# An antibody Fv at the strands and loops of a DUF1488 protein

The starting design was an antibody Fv that sat across the strands and neighbouring loops of its target, a DUF1488 domain-containing protein from Hyphomicrobiales. Every structure and binding effect described here came from prediction, so each is a plausible estimate rather than a measurement.

Target sequence: MMAISFPNTSRSYDPLKRCVRFWGYDSTFEISFYLAEDALQKFSPQPQMDEAVSLSVFDGNRKRIERAAHAAYERQRRSFYMLSKADF

Starting design: VH: QVQLQESGPGLVKPSETLSLTCTVSGGSISSSDDIWGWIRQPPGKGLEWIGSIFMTGSAYYNPSLKSRVTISVDTSKNQFSLKMNSMTAADTAVYYCARGRFAFDDSSDYFTYLGLEYWGQGTLVTVSS VL: QSALTQPPSVSGAPGQRVAISCTGSSANIFKDKGVHWYQQLPRTAPKLLIYGNNKRASGVPDRFSGSQSGTSASLVITGLQPEDEADYFCQSYDFSLRLNVFGTGTKVTVL

Predicted structure:
């Protein structure tokens, strides 16, 4: 039984926070996730992480990222999460 | 433009299983931005959410009904279905299928739940000997 | 009390203002998560009026408005019309129960 679902692949880059934002749903309740730059660097070390690179790395690792998001939600149910390299 | 139509038996005997199907027309059930729900209303009473499902097959159920309810989706037929076991007189109600949407909203959120925007006309299910 | 509580009935003359309250715990009504409102005319399916506390669904007249403060939400009908005679339900998500909760319902009578 999944407590949280990721039914679409929408995501966006936040240049001020240098994070990729994505969303999960607990039924109709939206759960906000940010994936921090240090997690992106852990997946694919790059000298510079602009928007295009960050989204490409995110897209290439989406299933792993969603598994970590699901685990974080199961540990403690919140409406907002910042995922870092420590979550992988 | 999107239309939903419930189909199934109007009469169910006690202890038997109710099976209902919602056929979607004027749109596709395959949209990842939608959640598809079943709601019931006993005659003269309020609305009760039974459960909802995403096109991926991820389903969510009212905790009080979860042990006897299954919702499924068949994208090839543009349909989703409700199965409810162990029916009793208390389950007599009008059963509605409905479509909820998530949409990009303003600058504050990228996706926002818009409520149950489209409803079927409802089908009365009576549980009687 | 896990339900969203509404008055059983309200009434007004044509042209008047009526308000319908919807009260729940903080887990049921959040400022940013929204309360939705449905109108149910006699012998018909519910129709979405307001989503996200205060946004009108497509085709809904300006005389319908919604608001939220603390653990309460309100639907207001101004310029009451005979066709507004219906049942009205609020709806929200209870995060702790993982339950989509409808309010107890309010019958609006036009005098």
């Amino acid at each position: 039984m999944m407590a949280i679902s990721f039914p679409n692949t929408s995501r966006s880059y936040d240049p001020l926070k240098r994070c990729v934002r994505f969303w999960g749903y607990d039924s109709t309740f939206e759960i906000s996730f940010y994936l921090a730059e240090d997690a992106l660097q852990k997946f694919s070390p790059q000298p510079q992480m602009d928007e295009a690179v960050s989204l490409s790395v995110f897209d290439g690792n989406r299933k792993r990222i969603e598994r970590a998001a699901h685990a974080a939600y199961e540990r403690q149910r919140r409406s907002f999460y910042m995922l870092s390299k420590a979550d992988f | 433009q999107v239309q939903l139509q419930e189909s199934g038996p109007g009469l169910v005997k006690p202890s038997e299983t109710l099976s209902l199907t919602c056929t979607v027309s004027g749109g596709s059930i395959s949209s990842s931005d939608d959640i598809w729900g079943w709601i019931r209303q006993p005659p003269g009473k309020g609305l009760e959410w039974i459960g909802s499902i995403f096109m991926t097959g991820s389903a969510y159920y009212n905790p009080s009904l979860k042990s006897r309810v299954t919702i499924s989706v068949d994208t090839s037929k543009n349909q989703f279905s409700l199965k409810m076991n162990s029916m009793t007189a208390a389950d007599t109600a009008v059963y509605y299928c409905a479509r909820g949407r998530f949409a990009f909203d303003d600058s504050s959120d990228y996706f926002t739940y818009l409520g149950l925007e489209y409803w079927g006309q409802g089908t009365l299910v009576t549980v009687s000997s | 009390q896990s339900a969203l509580t509404q008055p059983p009935s309200v009434s007004g003359a044509p042209g008047q203002r009526v308000a319908i309250s919807c009260t729940g715990s903080s887990a049921n009504i959040f400022k940013d998560k929204g309360v939705h409102w449905y109108q149910q005319l006699p012998r018909t399916a519910p129709k979405l009026l307001i989503y996200g506390n205060n946004k009108r669904a497509s085709g809904v007249p300006d005389r319908f408005s919604g608001s939220q403060s603390g653990t309460s939400a309100s639907l207001v009908i101004t310029g009451l019309q005979p066709e507004d005679e219906a049942d009205y339900f609020c709806q929200s998500y209870d995060f702790s129960l993982r339950l989509n909760v409808f309010g107890t319902g309010t019958k609006v009578t036009v005098l």

Residues are numbered sequentially along each chain, without an antibody numbering scheme. Both antibody chains converged on the target's Ser27 and Thr28, a short turn between the strands carrying Tyr25 and Phe29. The heavy chain also covered the target's N-terminal loop and Trp23, while the light chain lay over Phe29 and reached the loop bearing Arg77. Each candidate was built on, and compared with, the best design so far, called the baseline.

## CDR-H3 and the target's strands

Heavy-chain F102Y/Y110G with light-chain K33L sent computed binding down sharply. Heavy-chain Phe102 had rested against the target's Tyr25 and Thr28, and Tyr110 had grazed Trp23. Light-chain Lys33 had lain on the target's Phe29 and hydrogen-bonded to the Glu30 backbone, which a leucine side chain cannot do. The candidate had no reliable pose, so its new contacts were unknown.

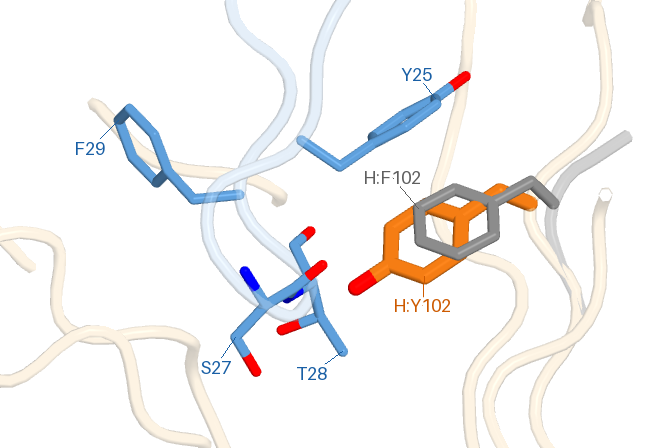
Heavy-chain F102Y, overlaid on the baseline pose near the target's Tyr25, Thr28 and Phe29, with the old side chain gray, the new one orange and target residues blue. Dashes in these pictures mark polar contacts in a single prediction; the discussion ignores those that don't recur across predictions.

With heavy-chain F102M/F104M/Y113L, computed binding also fell steeply. Besides Phe102, this replaced Tyr113, which had met the target's Thr28, and Phe104, which had brushed Ser10. No binding mode could be trusted, but flexible aliphatic chains may have substituted poorly for flat rings.

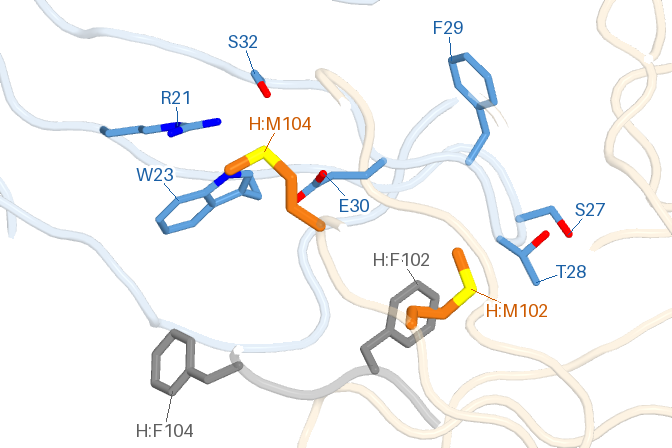
Heavy-chain F102M/F104M on the baseline pose, with the target's Trp23, Thr28, Phe29 and Glu30.

## The flanking loops and the central turn

Heavy-chain S32N with light-chain F95W lowered computed binding. Heavy-chain Ser32 had touched the target's Asn8, while light-chain Phe95 had lain against Phe29, Arg77 and Arg78, with a backbone hydrogen bond to Arg77. Both replacements were larger, so crowding was possible, although the pose was too uncertain to show it.

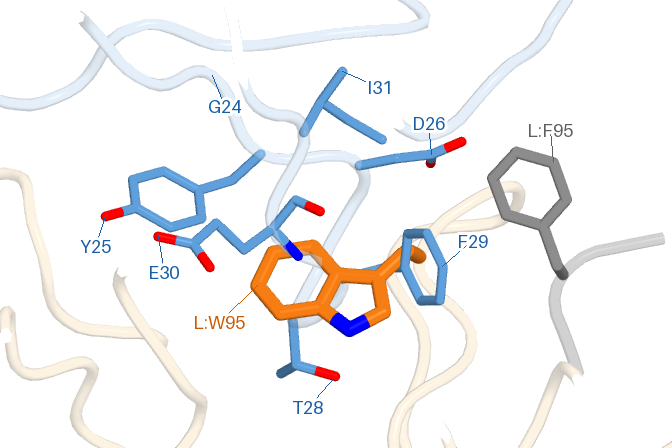
Light-chain F95W superimposed on the baseline pose beside the target's Asp26, Phe29 and Ile31.

Computed binding went down for heavy-chain I35N/F54S/D109G as well. Ile35 had covered the target's Ser27 and Thr28, Phe54 had met Ser5, Pro7 and Tyr25, and Asp109 had formed a salt bridge with Arg21. Nonpolar surface and a charge were removed together, and the unresolved pose could not separate their effects.

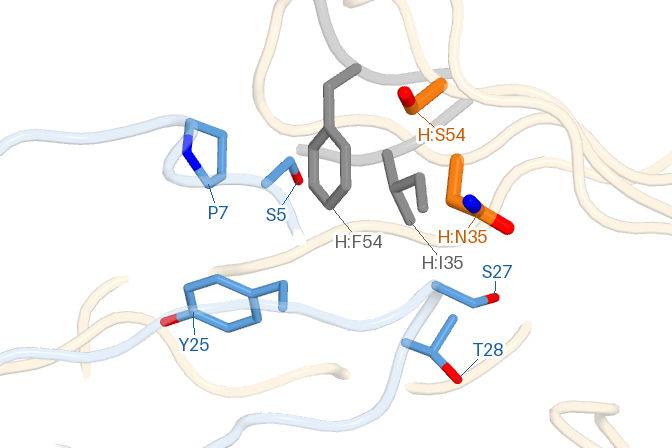
Heavy-chain I35N/F54S with the target's Pro7, Tyr25, Ser27 and Thr28.

Light-chain F95L/S96D produced a large drop in computed binding. Leucine kept position 95 hydrophobic, whereas aspartate put a charge where Ser96 had only skimmed the target's Arg77. That arginine might have seemed a natural partner, but no dependable pose emerged, and neither mutation could be blamed individually.

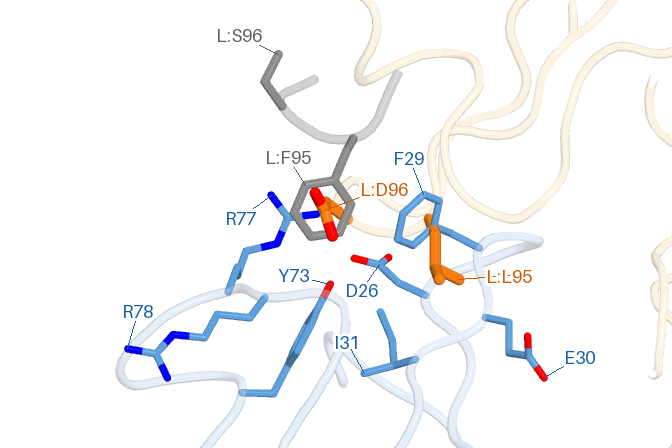
Light-chain F95L/S96D on the baseline pose, near the target's Phe29, Tyr73, Arg77 and Arg78.

When heavy-chain Y113T was paired with light-chain N100A, computed binding went far down. Both original residues had met the turn, heavy-chain Tyr113 by packing against the target's Thr28 and light-chain Asn100 by hydrogen bonding to Ser27 and Thr28. The complex was poorly defined, but alanine presumably left those polar groups without a partner.

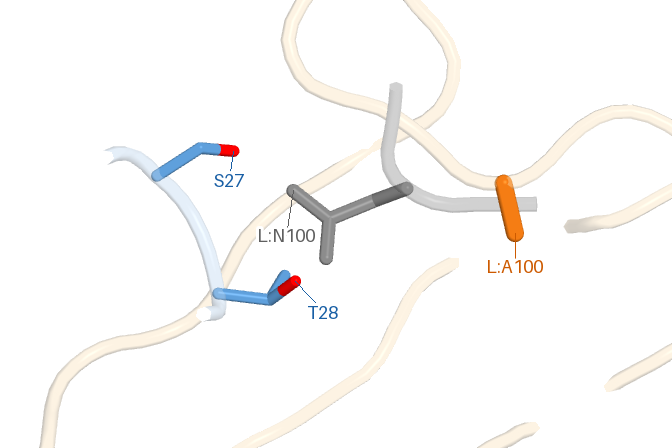
Light-chain N100A beside the target's Ser27 and Thr28.

Heavy-chain F54N with light-chain F95A reduced computed binding heavily. The rings they replaced had covered opposite flanks, around the target's Pro7 and Phe29 respectively. Losing so much hydrophobic bulk may explain why the antibody found no convincing placement.

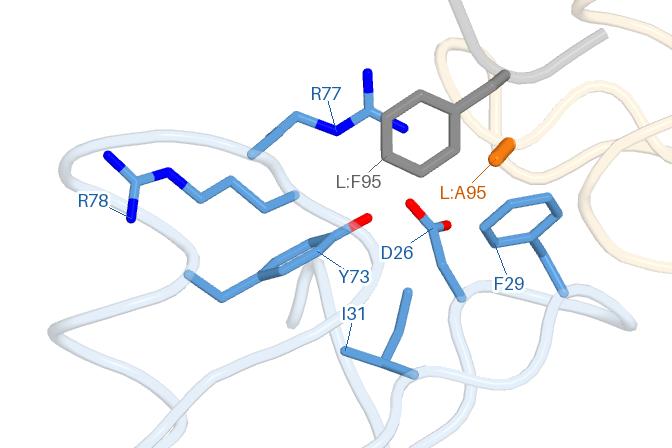
Light-chain F95A overlaid on the baseline pose, facing the target's Phe29, Tyr73, Arg77 and Arg78.

Heavy-chain S32T/Y113F with light-chain Y93F raised computed binding, and the candidate became the baseline. Heavy-chain Phe113 still packed against the target's Thr28, while Thr32 lightly touched Pro7 in place of serine's contact with Asn8. Light-chain Phe93 gave up tyrosine's hydrogen bonds to the target's Asp26 and its contact with Ser27, but stayed against Asp26 and Phe29. The contacts did not explain the gain. Removing hydroxyls while keeping the rings may have lowered the cost of shedding water on binding.

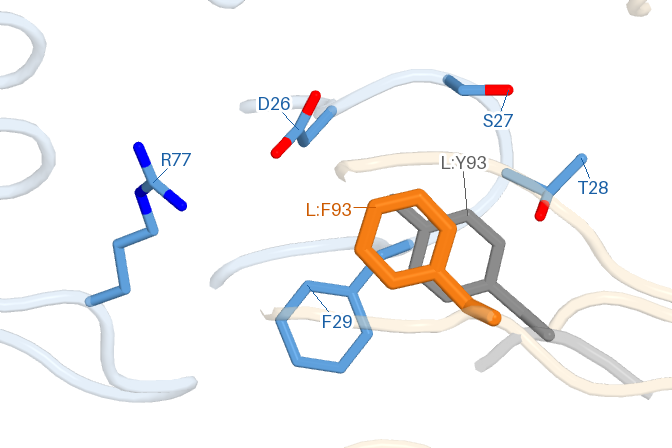
Light-chain Y93F among the target's Asp26, Ser27 and Phe29.

## The heavy-chain aromatic surface

On this baseline, heavy-chain Y60I/F102Y with light-chain S96P cut computed binding severely. Heavy-chain Tyr60 had packed against the target's Met2, Asp26 and Ser27, hydrogen-bonding to Ser5 and the backbones of Ala3, Ser5 and Tyr25. Isoleucine lacked both its ring and its hydroxyl, and proline may have constrained CDR-L3 beside the target's Arg77. No credible pose was available to test either idea.

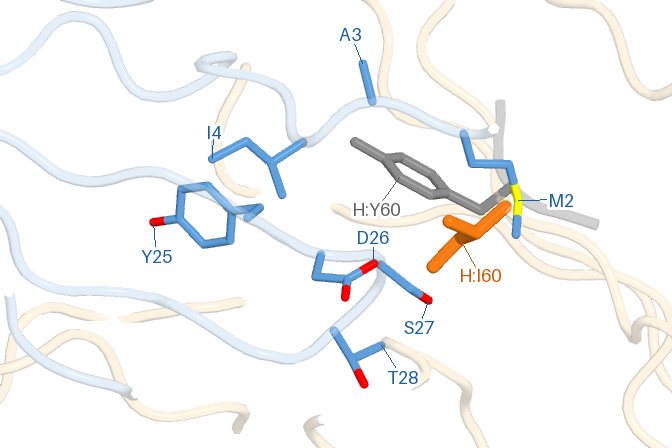
Heavy-chain Y60I on the baseline pose, with the target's Met2, Ala3, Tyr25, Asp26 and Ser27.

A large fall in computed binding followed heavy-chain F102L/F111D with light-chain F95Y. Heavy-chain Phe111 had lain against the target's Trp23, a surface probably ill suited to a carboxylate. The other mutations removed the ring over the target's Tyr25 and added a hydroxyl near Phe29, and the resulting arrangement was uncertain.

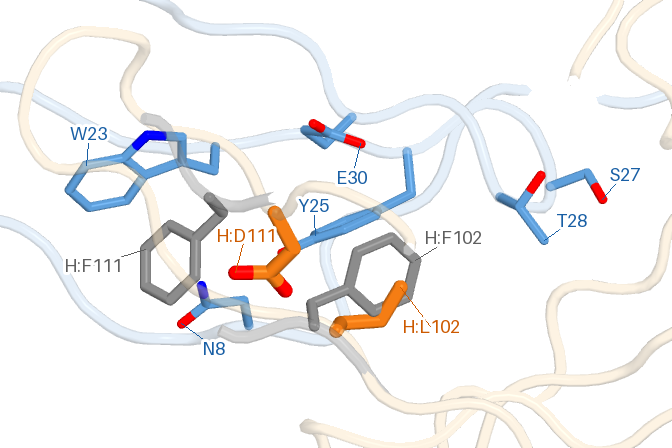
Heavy-chain F102L/F111D superimposed on the baseline pose near the target's Trp23, Tyr25 and Thr28.

For heavy-chain F102M/F113V with light-chain D32S, computed binding dropped a long way. Light-chain Asp32 had made no consistent target contact, whereas both heavy-chain rings had packed against the target's Thr28. Their loss was the likelier cause, though the pose remained unsettled.

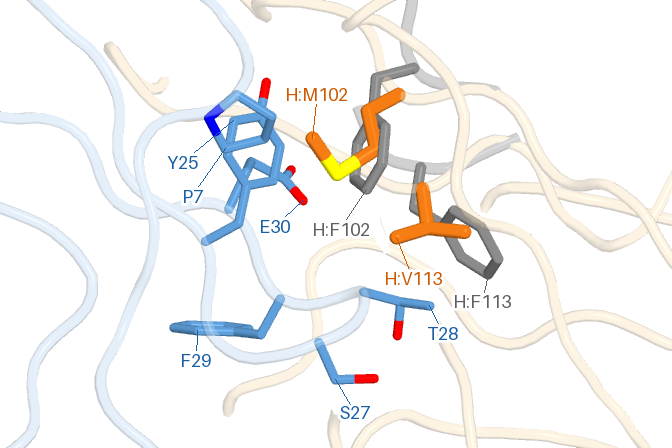
Heavy-chain F102M/F113V on the baseline pose, around the target's Tyr25, Ser27 and Thr28.

Heavy-chain F111L with light-chain D32H took computed binding down. Leucine preserved hydrophobicity opposite the target's Trp23, but perhaps not the broad face that phenylalanine had offered. With no secure pose, an indirect effect of the light-chain histidine could not be excluded.

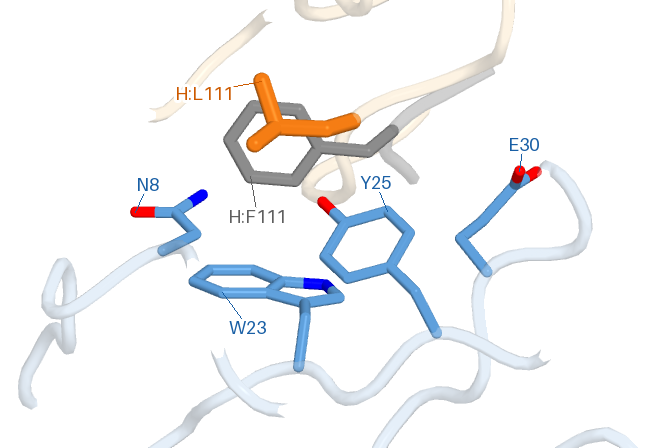
Heavy-chain F111L near the target's Asn8, Trp23 and Tyr25.

## CDR-H2 and CDR-L3 around the turn

Computed binding declined steeply with heavy-chain F54Y/S58K and light-chain N100D. The heavy-chain mutations added a hydroxyl to the ring against the target's Pro7 and Tyr25, and a long cation where serine had just reached Ser5. Light-chain Asp100 kept asparagine's length but lost its ability to donate hydrogen bonds at the target's Ser27 and Thr28. Any of these polar groups may have been badly placed, but the model could not position the candidate reliably.

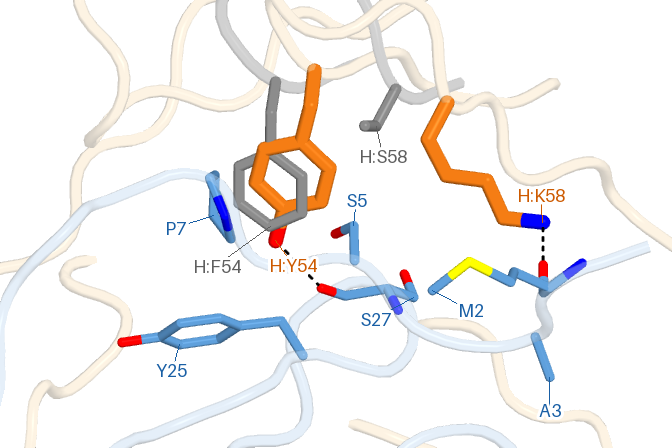
Heavy-chain F54Y/S58K beside the target's Met2, Ser5, Pro7 and Tyr25.

Heavy-chain F54Y/Y60Q/F104Q likewise drove computed binding far down. The tyrosine at 54 recurred, and glutamines replaced Tyr60 and Phe104, the latter now only grazing the target's Trp23. The pose was again indeterminate. Glutamine could still hydrogen-bond at position 60, but probably could not match the ring's packing against the target's Asp26 and Ser27.

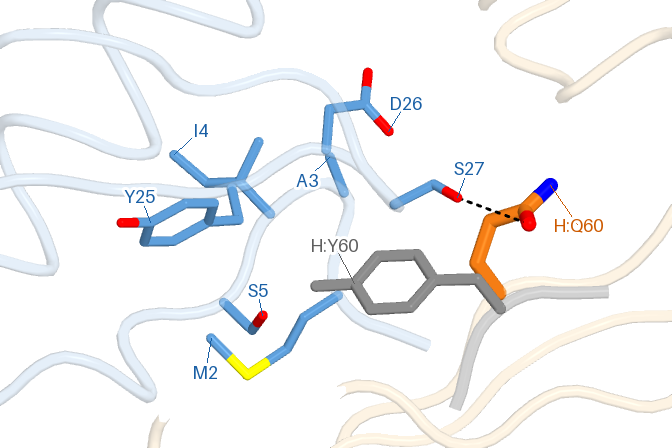
Heavy-chain Y60Q with the target's Ser5, Tyr25, Asp26 and Ser27.

Heavy-chain Y60F with light-chain F95L/N100E sent computed binding up sharply, and all were carried forward. Heavy-chain Phe60 lost tyrosine's hydrogen bonds and its Met2 contact, yet packed against the target's Ile4, Ser5, Asp26 and Ser27, suggesting that the ring mattered more than the hydroxyl. Light-chain Leu95 kept the target's Phe29 contact and the backbone bond to Arg77, and also packed against Tyr73, Arg77 and Arg78, which phenylalanine had not done in the preceding baseline. Its neighbour Ser96 gained a backbone hydrogen bond with the target's Arg77.

Light-chain Glu100 retained the hydrogen bonds to the target's Ser27 and Thr28, adding packing against Ser27 and a bond to the Thr28 backbone. Its extra methylene may have given it a reach that aspartate lacked. No mutation was isolated, but the earlier loss with light-chain F95L/S96D now seemed to reflect Asp96 or the different background, rather than leucine as such.

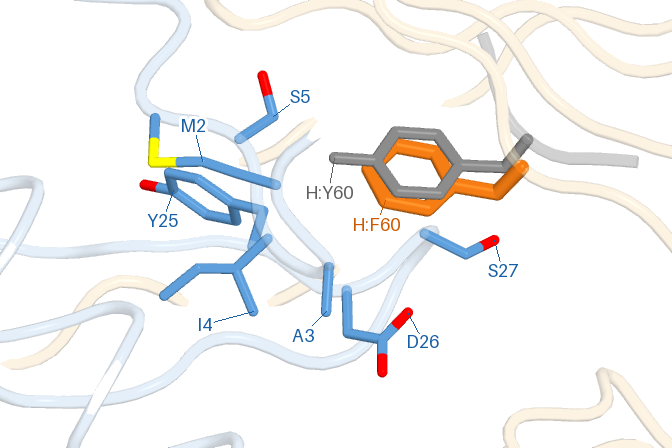
Heavy-chain Y60F among the target's Ile4, Ser5, Asp26 and Ser27.

With heavy-chain S52T/S58F, computed binding went up, and both mutations were kept. Thr52 preserved serine's hydrogen bond to the target's Ser27 while adding a methyl group. Ser58 had by then formed a hydrogen bond with the target's Ser5, and Phe58 exchanged it for packing against Met2, Ile4 and Ser5. Covering this largely nonpolar stretch plausibly helped, although the two mutations were not tested separately.

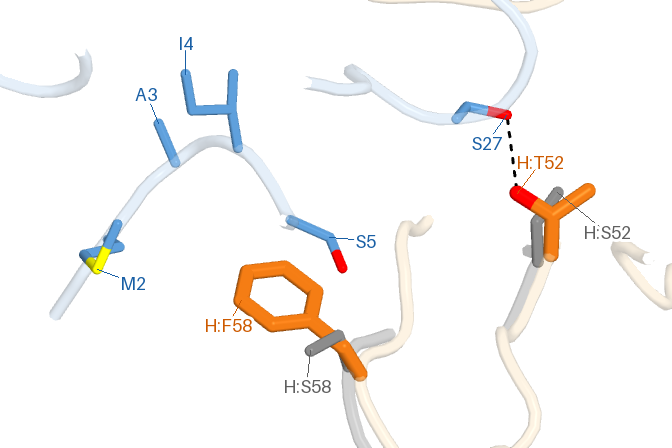
Heavy-chain S52T/S58F with the target's Met2, Ile4, Ser5 and Ser27.

## The interface as a whole

This candidate was the best overall, with a confidently modelled interface and computed binding far above that of the start. It carried heavy-chain S32T/S52T/S58F/Y60F/Y113F and light-chain Y93F/F95L/N100E.

Final design: VH: QVQLQESGPGLVKPSETLSLTCTVSGGSISSTDDIWGWIRQPPGKGLEWIGTIFMTGFAFYNPSLKSRVTISVDTSKNQFSLKMNSMTAADTAVYYCARGRFAFDDSSDYFTFLGLEYWGQGTLVTVSS VL: QSALTQPPSVSGAPGQRVAISCTGSSANIFKDKGVHWYQQLPRTAPKLLIYGNNKRASGVPDRFSGSQSGTSASLVITGLQPEDEADYFCQSFDLSLRLEVFGTGTKVTVL

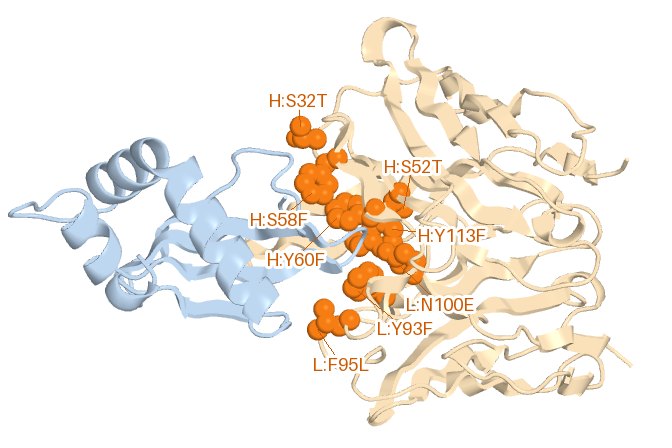
The whole final complex, with the target pale blue, the binder pale orange and side chains that differ from the start as orange spheres.

The predictions favored polar partners at the target's Ser27 and Thr28 turn, supplied by heavy-chain Thr52 and light-chain Glu100, within a largely hydrophobic surround. Heavy-chain Ile35 and phenylalanines at 102 and 113 covered the turn, while those at 54, 58 and 60 spanned the target's N-terminal loop and Tyr25, and those at 104 and 111 met Trp23. The target's Phe29 was enclosed by light-chain Phe30, Lys33, Phe93 and Leu95. At the edges, light-chain Lys33 and Arg98 formed salt bridges with the target's Glu30 and Asp26 respectively, and positions 95 and 96 made backbone hydrogen bonds with Arg77.

Because mutations always came in groups, the cautions rested on patterns. The predictions disfavored replacing heavy-chain Phe54 or Phe102, even with tyrosine, and removing the ring at heavy-chain 60, 111 or 113. They also disfavored lysine at heavy-chain 58, aspartate or proline at light-chain 96, and alanine or aspartate at light-chain 100. Overall, they favored hydrophobic side chains, mostly phenylalanines, around a well-matched polar centre.